# Mutating a nanobody against a staphylococcal toxin 50 domain

The target was a bacterial toxin 50 domain-containing protein from Staphylococcus.

Target sequence: MKGKQTPSYTLLKNDELNKMLNQKFGTGRLIIENERKWKNKEIINFGQIIGKYYIDGKFIETKWGTVHYSKTGSHIIPNGKEGK

Starting nanobody (residues numbered sequentially along each chain): QVQLVESGGGLVQPGGSLRLSCAASGSIFSLSVMGWYRQAPGKQRELVAHIYSNGNTYYADSVKGRFTISRDNAKNTVYLQMNSLKPEDTAVYYCNELTFAGPGGGSFGRRAYESWGQGTQVTVSS

Predicted complex (target, then binder):
């Protein structure tokens, strides 16, 4: 396994994250490109720490994640407040 | 299969009002995100408004303060109240629904499905 990633990572098991997502989908902010096209992404405040994201050389805890929807399901990318 | 049927379009003078309706069937409406888009002749379709499953709303800047989106989950219907209409609002208005269904077979999260109605014409002219 290579060393630690610089990208974000979750702190919760998939079962726990999935339960939270099942209560939150469709309640966040849809990402609409130029007011024309939904990008299959939703920014959600999960209300509790779900992971960490990397900025300025540090990993920071966050309650925020972007849900990426696909034809096979979805996944969550932790990020800064409001998707930053 | 989701079906979306728009109604309430028509011809109206500038400054007038119209109320559009969109009846949905074949989905769990209360869990959906409903929206209105519009397409003027020669232009790309653009977002007008969304109403989320929790009741939160979003409006395009061009319609804020004039249009109000609402939903009635008992009737599986979303509405667009359009006030202070301008010629620039002339377009075909389309109802849009995002539904979220489980992936089945143990995959993580949910799939999202986007459905569109056939559209209703709104014409604002003197």
């Amino acid at each position: 396994m290579k060393g630690k990633q610089t990208p974000s990572y979750t702190l919760l098991k998939n079962d726990e994250l999935n339960k939270m997502l099942n209560q939150k989908f469709g309640t966040g902010r849809l990402i609409i490109e130029n007011e024309r096209k939904w990008k299959n992404k939703e920014i959600i405040n999960f209300g509790q720490i779900i992971g960490k994201y990397y900025i300025d050389g540090k990993f920071i805890e966050t309650k925020w994640g972007t849900v990426h929807y696909s034809k096979t399901g979805s996944h969550i990318i932790p990020n800064g407040k409001e998707g930053k | 299969q989701v079906q979306l049927v728009e109604s309430g379009g028509g011809l109206v003078q500038p400054g007038g009002s119209l109320r559009l309706s969109c009846a949905a069937s074949g989905s769990i409406f209360s869990l959906s995100v409903m929206g209105w888009y519009r397409q003027a002749p020669g232009k790309q379709r653009e977002l007008v408004a969304h109403i989320y499953s929790n009741g939160n709303t979003y409006y395009a800047d061009s319609v804020k303060g004039r249009f109000t989106i609402s939903r009635d989950n008992a009737k599986n219907t979303v509405y667009l109240q359009m006030n202070s209409l301008k010629p620039e609002d002339t377009a075909v208005y389309y109802c849009n629904e995002l539904t979220f269904a489980g992936p089945g077979g143990g995959s993580f999260g949910r799939r999202a499905y986007e459905s569109w109605g056939q559209g209703t014409q709104v014409t604002v002219s003197s």

Every structure and binding outcome here is a prediction from a computed model, and none was measured.

## The CDRs around target Phe25 and Gly26

Round 1 combined Ser53Asp in CDR2 with Arg110Lys in CDR3. Ser53 had hydrogen-bonded to the target's Gly26 backbone, while Arg110 lay against target Phe25 and bonded to Asn22 and Ser74. The predicted consequence was greatly weakened binding. No reliable pose emerged. Lysine lacks arginine's flat, branched hydrogen-bonding group, and aspartate may have disliked facing a backbone carbonyl, so either could have been responsible.

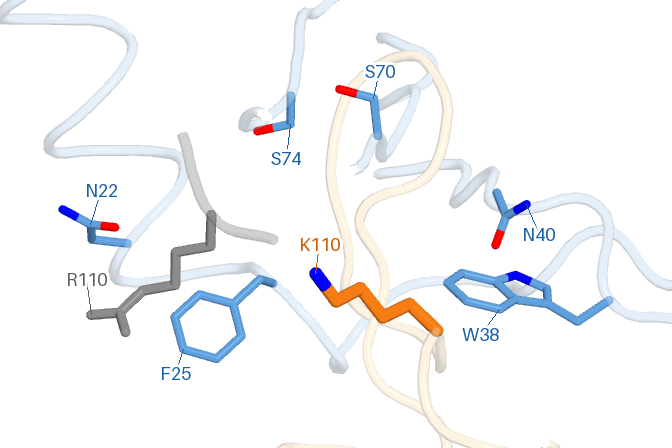
Arg110Lys laid onto the parent's pose near target Asn22, Phe25 and Ser74, with the old side chain gray, the new one orange and target residues blue. Here and below, any dashes link polar atoms that lie close in one sampled model; the discussion ignores those that don't recur across predictions.

Round 2 tried Val33Gln in CDR1 and Asn54Gln in CDR2, whose original side chains touched target Gly26 and Thr27, respectively. Set against the parent sequence, the variant's predicted binding was inferior. Gln33 bonded to the Gly26 backbone and reached target Leu30, and Gln54 stayed on Thr27, but binder His50 lost target Ile32. Burying a polar amide beside Leu30 may have cost more than the new bond repaid.

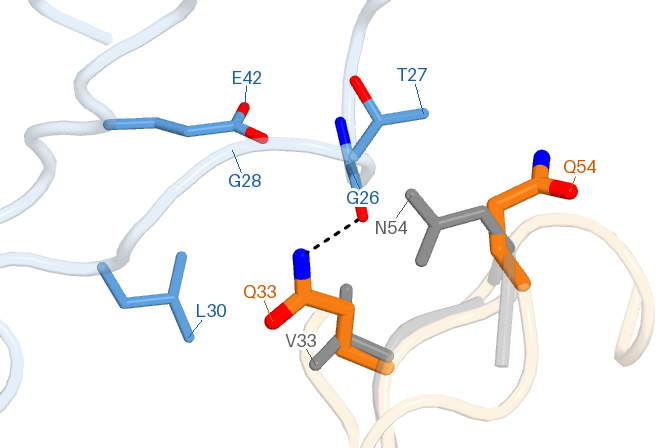
Val33Gln and Asn54Gln with target Gly26, Thr27 and Leu30.

## CDR3 and the target's Leu30, Trp38 and Tyr69

Round 3 paired His50Asp with Leu98Tyr. His50 had rested on target Ile32, and Leu98 on target Leu30 and Trp38. Predicted affinity went down sharply. The model could not place the nanobody with confidence. A charge against isoleucine and a bulky ring in leucine's space were both plausible causes.

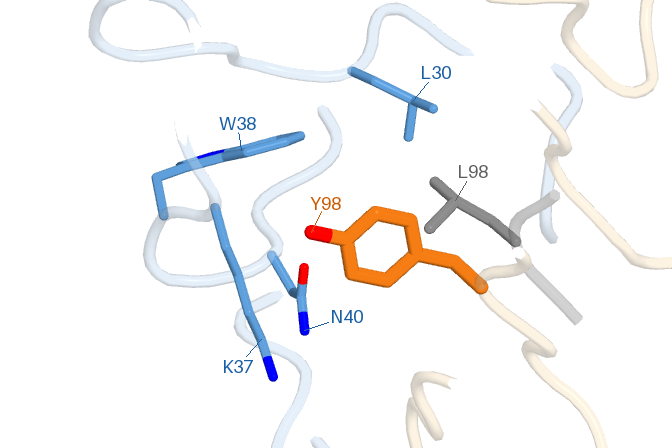
Leu98Tyr with target Leu30 and Trp38.

Round 4 made Leu98Gly, again at the target's Leu30 and Trp38, together with Phe108Tyr. Phe108 had touched target Asn14, Leu17, Asn18 and Ile76 and paired its backbone with Ser74. The predicted binding call was much weaker than the parent sequence. There was no dependable pose to inspect, but glycine would have removed a hydrophobic contact and might have loosened the base of CDR3.

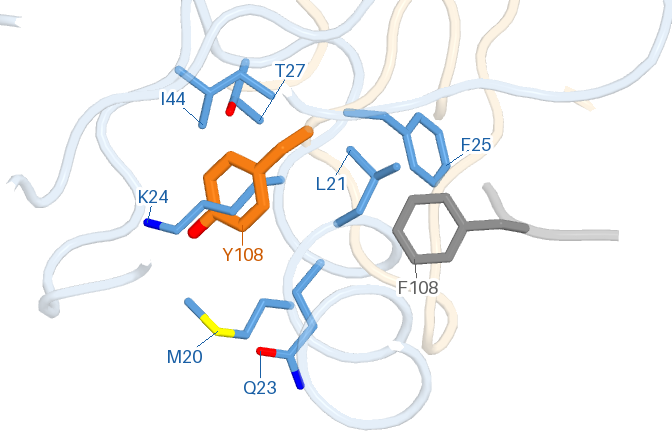
Phe108Tyr laid onto the parent's pose, with target Leu21, Lys24 and Phe25.

Round 5 introduced Leu98Ile and Phe100Ile. Next to Leu98's patch, Phe100 had covered target Phe25, Gly26 and Tyr69. If both mutations were made, the model suggested, binding would be about the same. Ile98 touched target Phe25 and Trp38, and Ile100 touched Leu21, Phe25 and Tyr69. Binder Phe108 lost some contacts, while Val33 and Tyr52 gained others. Keeping both positions hydrophobic probably let the surfaces readjust.

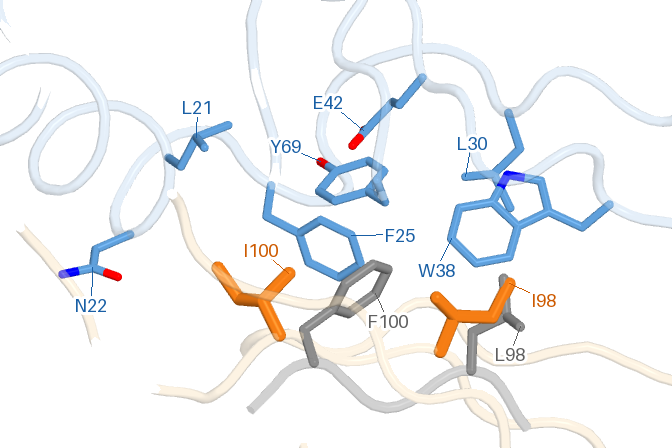
Leu98Ile and Phe100Ile with target Leu21, Phe25, Trp38 and Tyr69.

Round 6 tested Ala112Ile alone, where the alanine sat against target Trp38 and Tyr69. According to the prediction, the variant bound worse than the parent sequence. Ile112 kept both neighbors and added packing and a backbone hydrogen bond with target Ser70, so the contacts did not explain the loss. Crowding was one possibility.

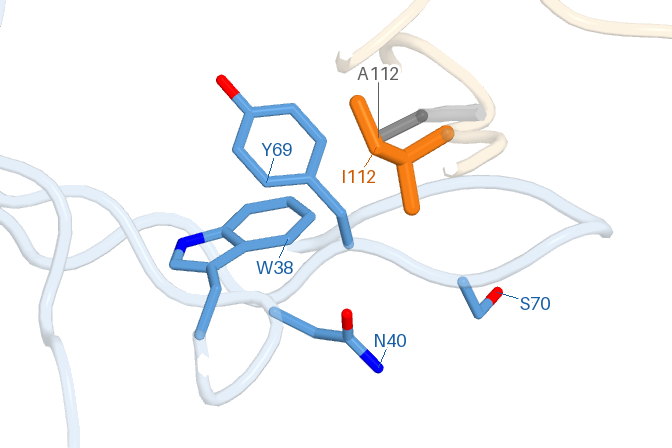
Ala112Ile with target Trp38, Tyr69 and Ser70.

Round 7 combined Leu98Lys with Glu114Tyr. Leu98 lay on target Leu30 and Trp38, whereas Glu114 only grazed Trp38. The computed consequence was severely weakened binding. No trustworthy complex formed. The lysine seemed the likelier cause, since it would have put a charge into a hydrophobic patch, though the tyrosine was not tested separately.

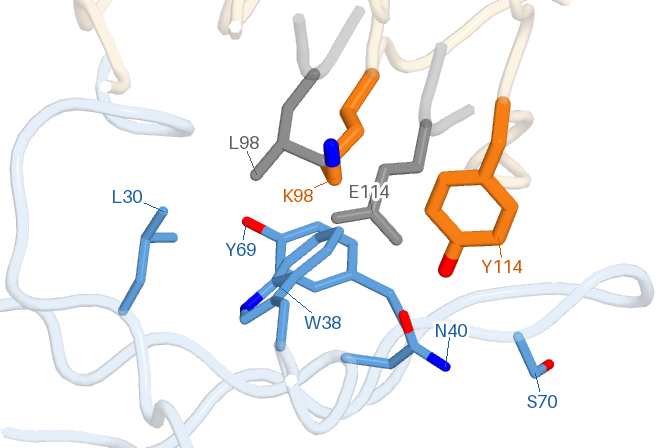
Leu98Lys and Glu114Tyr with target Leu30, Trp38 and Tyr69.

Round 8 made Val33Ile and Phe108Gln. Val33 had touched target Gly26, and Phe108 had leaned on the target's Asn14–Asn18 helix and Ile76. Compared with the parent sequence, the variant's modelled binding was superior, and both mutations were carried forward. Ile33 extended to target Leu30, as Gln33 had, but with a nonpolar group that presumably suited it better. Gln108 gave up the ring's packing and kept the backbone bond to target Ser74. The credit could not be divided, but the ring was evidently dispensable here.

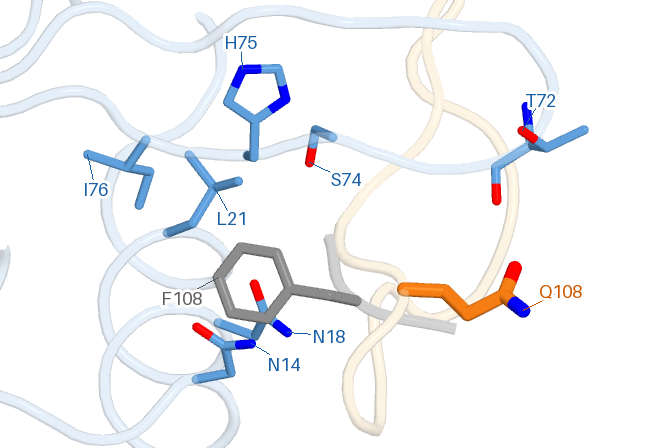
Phe108Gln with target Asn14, Asn18, Ser74 and Ile76.

Round 9 tested Leu98Val alone, shortening the side chain that touched target Leu30 and Trp38. Predicted affinity went up, and Val98 joined the parent sequence. The valine retained only Trp38, while binder Tyr52 now lay against target Arg29 and bonded to the Leu30 backbone in place of Gly28. A smaller hydrophobic residue may have let CDR2 settle more comfortably against this loop.

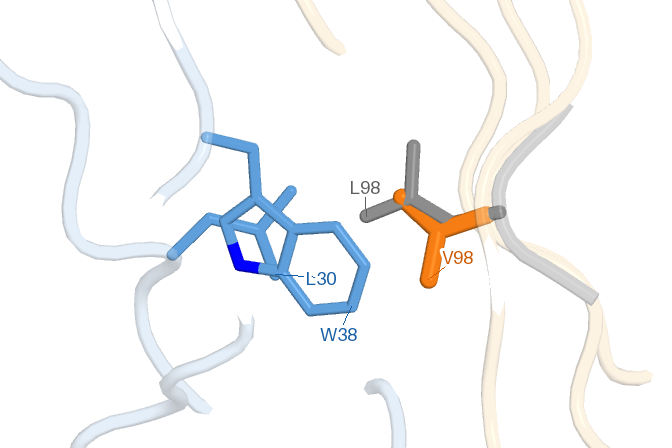
Leu98Val with target Leu30 and Trp38.

## CDR2 and the CDR3 stretch along target Lys71 to Ser74

Round 10 paired Ser53Leu with Arg111Gln. Ser53 had bonded to target Gly26, and Arg111 had lain along target Lys71 and Thr72. The computed binding call was an improvement on the parent sequence, so both were kept. Leu53 preserved the backbone pairing with Gly26 and added packing on it and on target Phe25. Gln111 kept its neighbors and bonded to the Lys71 backbone. Extra hydrophobic cover could have helped, as could removing a positive charge beside a lysine.

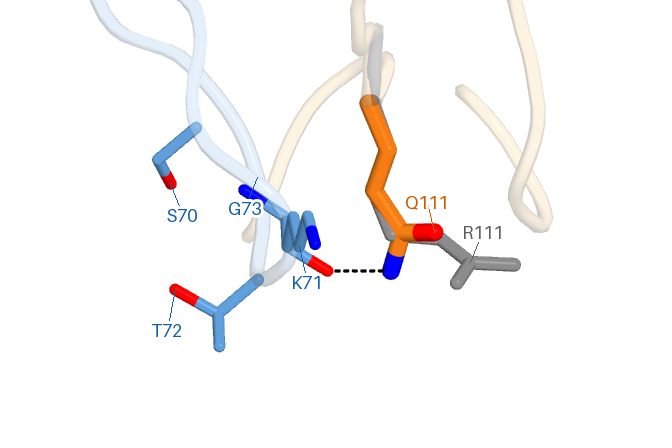
Arg111Gln with target Lys71 and Thr72.

Round 11 tried Leu53Ala and Gln108Tyr. Leu53 had covered target Phe25 and Gly26, and Gln108 had paired its backbone with target Ser74. With these mutations, the model indicated, binding would be badly compromised. Tyr108 held the Ser74 bond, but Ala53 hardly reached Gly26, and binder Tyr52 and Asn54 lost target Gly26 and Thr27, respectively. That pointed toward a loosened CDR2, without proving it.

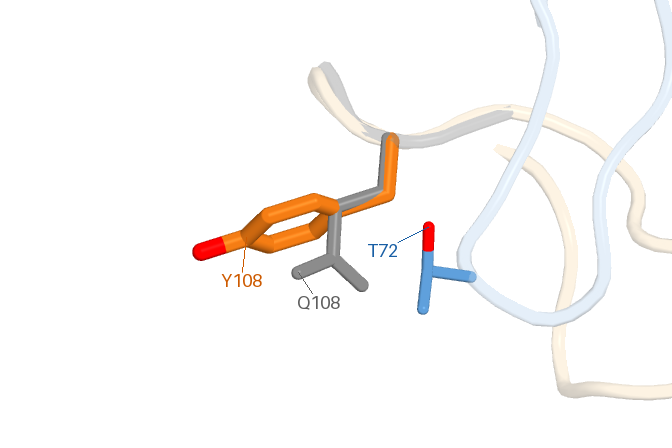
Gln108Tyr with target Thr72.

Round 12 made Tyr113His, at a residue that rested on target Lys71. According to the prediction, the variant bound about as well as the parent sequence, which was retained. His113 had no lasting contact with the target, suggesting that the tyrosine's packing contributed little. Elsewhere, binder Ser107 gained a bond to target Asn14 and Tyr58 lost one to target Glu35.

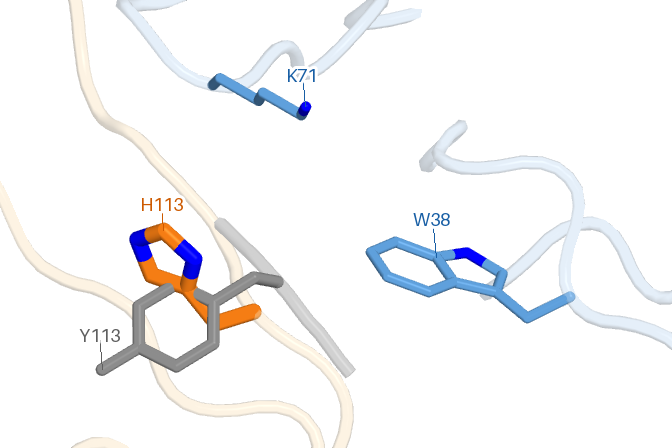
Tyr113His with target Trp38 and Lys71.

Round 13 combined the reversion Leu53Ser with Val98Lys. Leu53 had sat on target Phe25 and Gly26, and Val98 on target Trp38. The predicted consequence was far weaker binding. The model found no convincing pose. Serine had been tolerated at 53 in earlier parents, so suspicion fell mainly on Lys98, as in round 7.

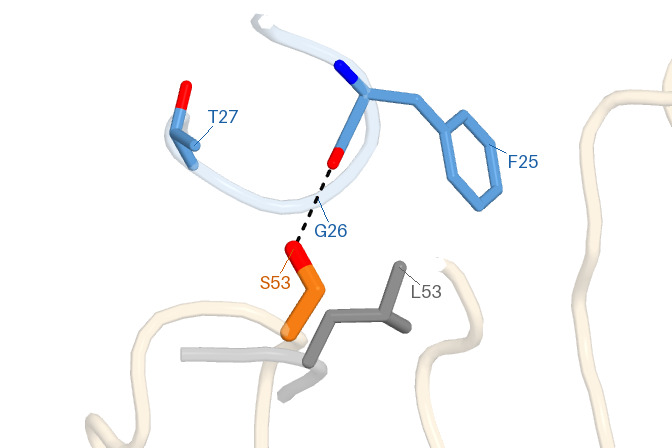
Leu53Ser with target Phe25, Gly26 and Thr27.

Round 14 paired Gln108His with Glu114Leu. Gln108 had supplied the backbone bond to target Ser74, and Glu114 by now packed against target Trp38. Set against the parent sequence, predicted binding was markedly inferior. His108 kept the bond, but Leu114 only brushed Trp38. Binder Arg110 lost target Leu21 and Tyr69, and Tyr58 lost target Glu35. Either mutation might have shifted CDR3 enough to disturb the arginine.

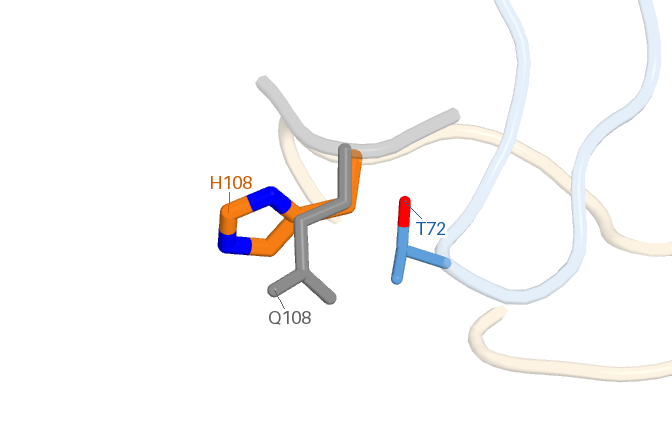
Gln108His with target Thr72.

## CDR3 between the target's helix and Trp38

Round 15 made Val98Ala and Gly106Glu. Val98 had touched target Trp38, and the Gly106 backbone had bonded to target Asn18. Predicted affinity went down. The nanobody adopted a different pose, in which Ala98 had no stable target contact and Glu106 simply lay against Asn18. Alanine may have been too short, or the loop may have needed glycine's flexibility.

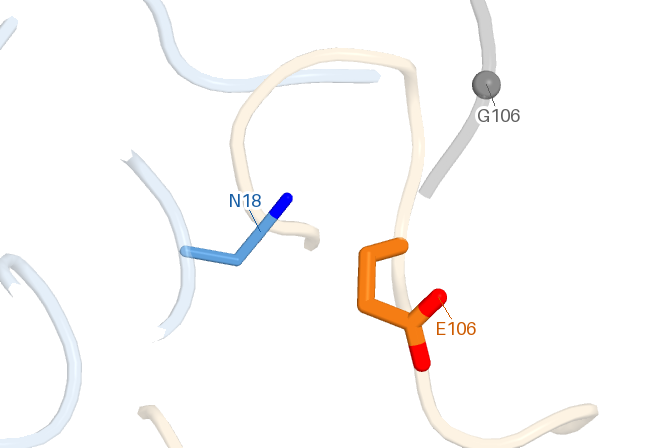
Gly106Glu beside target Asn18, with the earlier binder laid onto the new pose.

Round 16 tried Gly109Leu and Glu114Ser. Gly109 had only skimmed target Asn18, Gly73 and Ser74, and Glu114 had rested on target Trp38. The modelled binding call was weaker than the parent sequence. Ser114 kept Trp38, and Leu109 packed against target Leu17, Asn18, Ser74 and Ile76. However, binder Gln108 lost its Ser74 bond and Arg110 lost target Leu21. The leucine may have bought its contacts by displacing its neighbors.

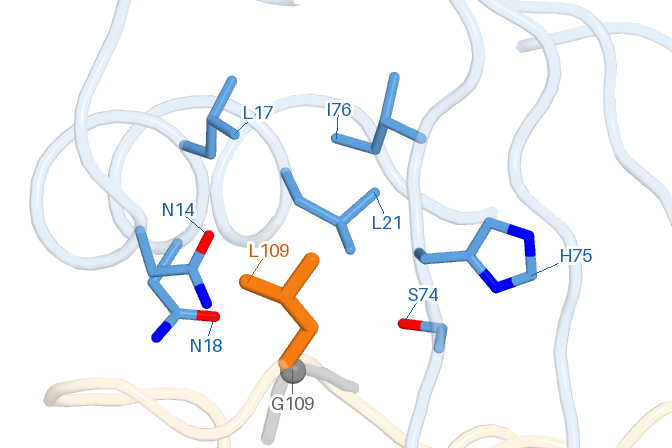
Gly109Leu with target Leu17, Asn18, Ser74 and Ile76.

## The target's Lys71 loop and Phe25

Round 17 tested Tyr113Trp, enlarging the ring that lay on target Lys71. If this mutation were made, binding would probably be little affected, the model indicated. Trp113 touched the same lysine and nothing new. Together with the histidine result, this suggested a position indifferent to ring size.

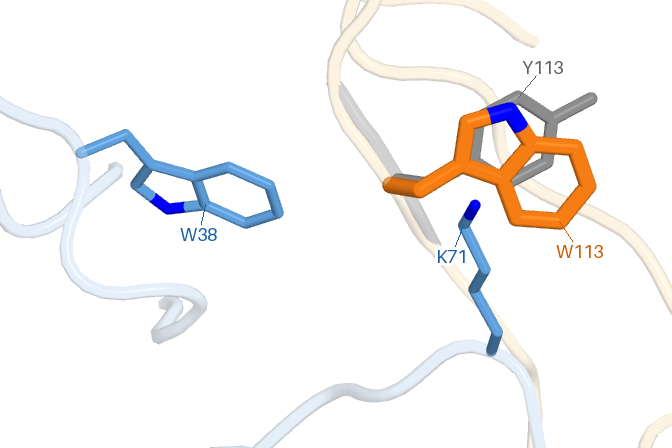
Tyr113Trp with target Trp38 and Lys71.

Round 18 combined Phe100Gln with Gln108Tyr. Phe100 had covered target Phe25, Gly26 and Tyr69, and Gln108 had bonded to target Ser74. According to the prediction, the variant bound much like the parent sequence, which stayed in place. Gln100 kept only Phe25, which binder Ile33 and Val98 now also reached. Tyr108 traded the backbone bond for packing on target Gly73, Ser74 and His75. Tyrosine was therefore tolerable in this setting, which strengthened the case against its partner mutations in rounds 4 and 11.

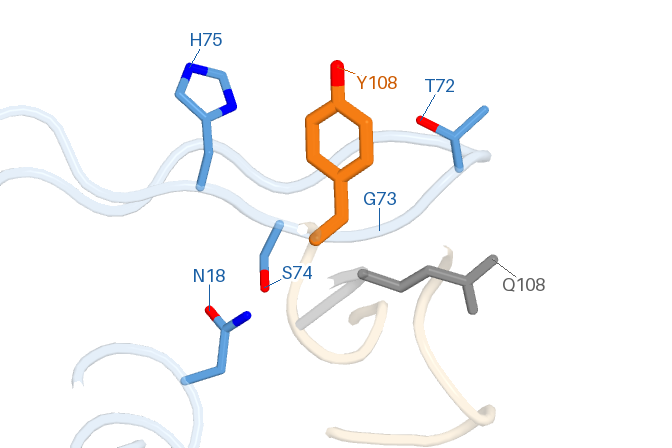
Gln108Tyr with target Gly73, Ser74 and His75.

Round 19 made Leu53Thr, replacing the leucine on target Phe25 and Gly26. The predicted consequence was essentially preserved binding, and Leu53 was retained. Thr53 lost Phe25 but kept its packing and backbone pairing with Gly26 and added a side-chain bond to that backbone. The polar contact apparently made up for the hydrophobic one.

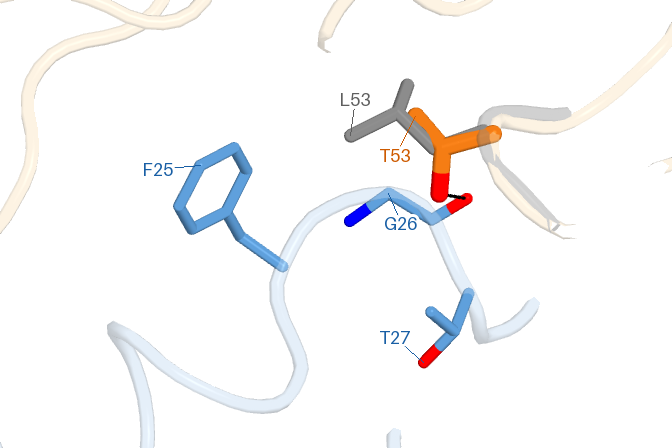
Leu53Thr with target Phe25, Gly26 and Thr27.

## The whole interface

The best design came from round 10 and carried Val33Ile, Ser53Leu, Leu98Val, Phe108Gln and Arg111Gln. It had a confidently modelled interface and was predicted to bind far better than the starting nanobody.

Final sequence: QVQLVESGGGLVQPGGSLRLSCAASGSIFSLSIMGWYRQAPGKQRELVAHIYLNGNTYYADSVKGRFTISRDNAKNTVYLQMNSLKPEDTAVYYCNEVTFAGPGGGSQGRQAYESWGQGTQVTVSS

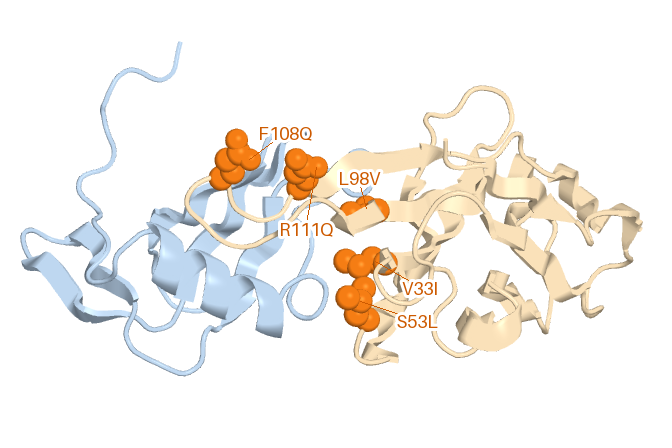
The final complex, with the target pale blue, the binder pale orange and side chains that differ from the start shown as orange spheres.

The predictions favored close, mostly nonpolar cover of the target's Phe25–Leu30 stretch, supplied by binder Leu31, Ile33, Tyr52, Leu53 and Phe100. Position 53 did well with leucine or threonine, both holding the backbone pairing with target Gly26. Beside target Trp38, the clearest preference was for a compact, branched hydrophobic residue at 98, with valine beating leucine.

Along CDR3, the favored design kept Arg110 against target Leu21, Asn22, Phe25, Tyr69 and Ser74, a neutral Gln111 beside target Lys71, and backbone bonds from Gln108 to target Ser74 and from Ala112 to target Ser70. At the other edge, binder Gln44, Leu47, His50 and Tyr58 held the target's Ile32–Arg36 segment, though these were scarcely probed. Position 113 accepted each ring tried, and 100 tolerated substitution in the pairs tested.

The predictions argued against isoleucine at 112. With less certainty, because the mutations came in pairs, they also disfavored charged, aromatic or very small residues at 98, glutamine at 33, aspartate or alanine at 53, and replacing His50, Gly106, Gly109, Arg110 or Glu114. Added contacts alone were a poor guide, since Gln33, Ile112 and Leu109 all gained some in variants predicted to bind worse.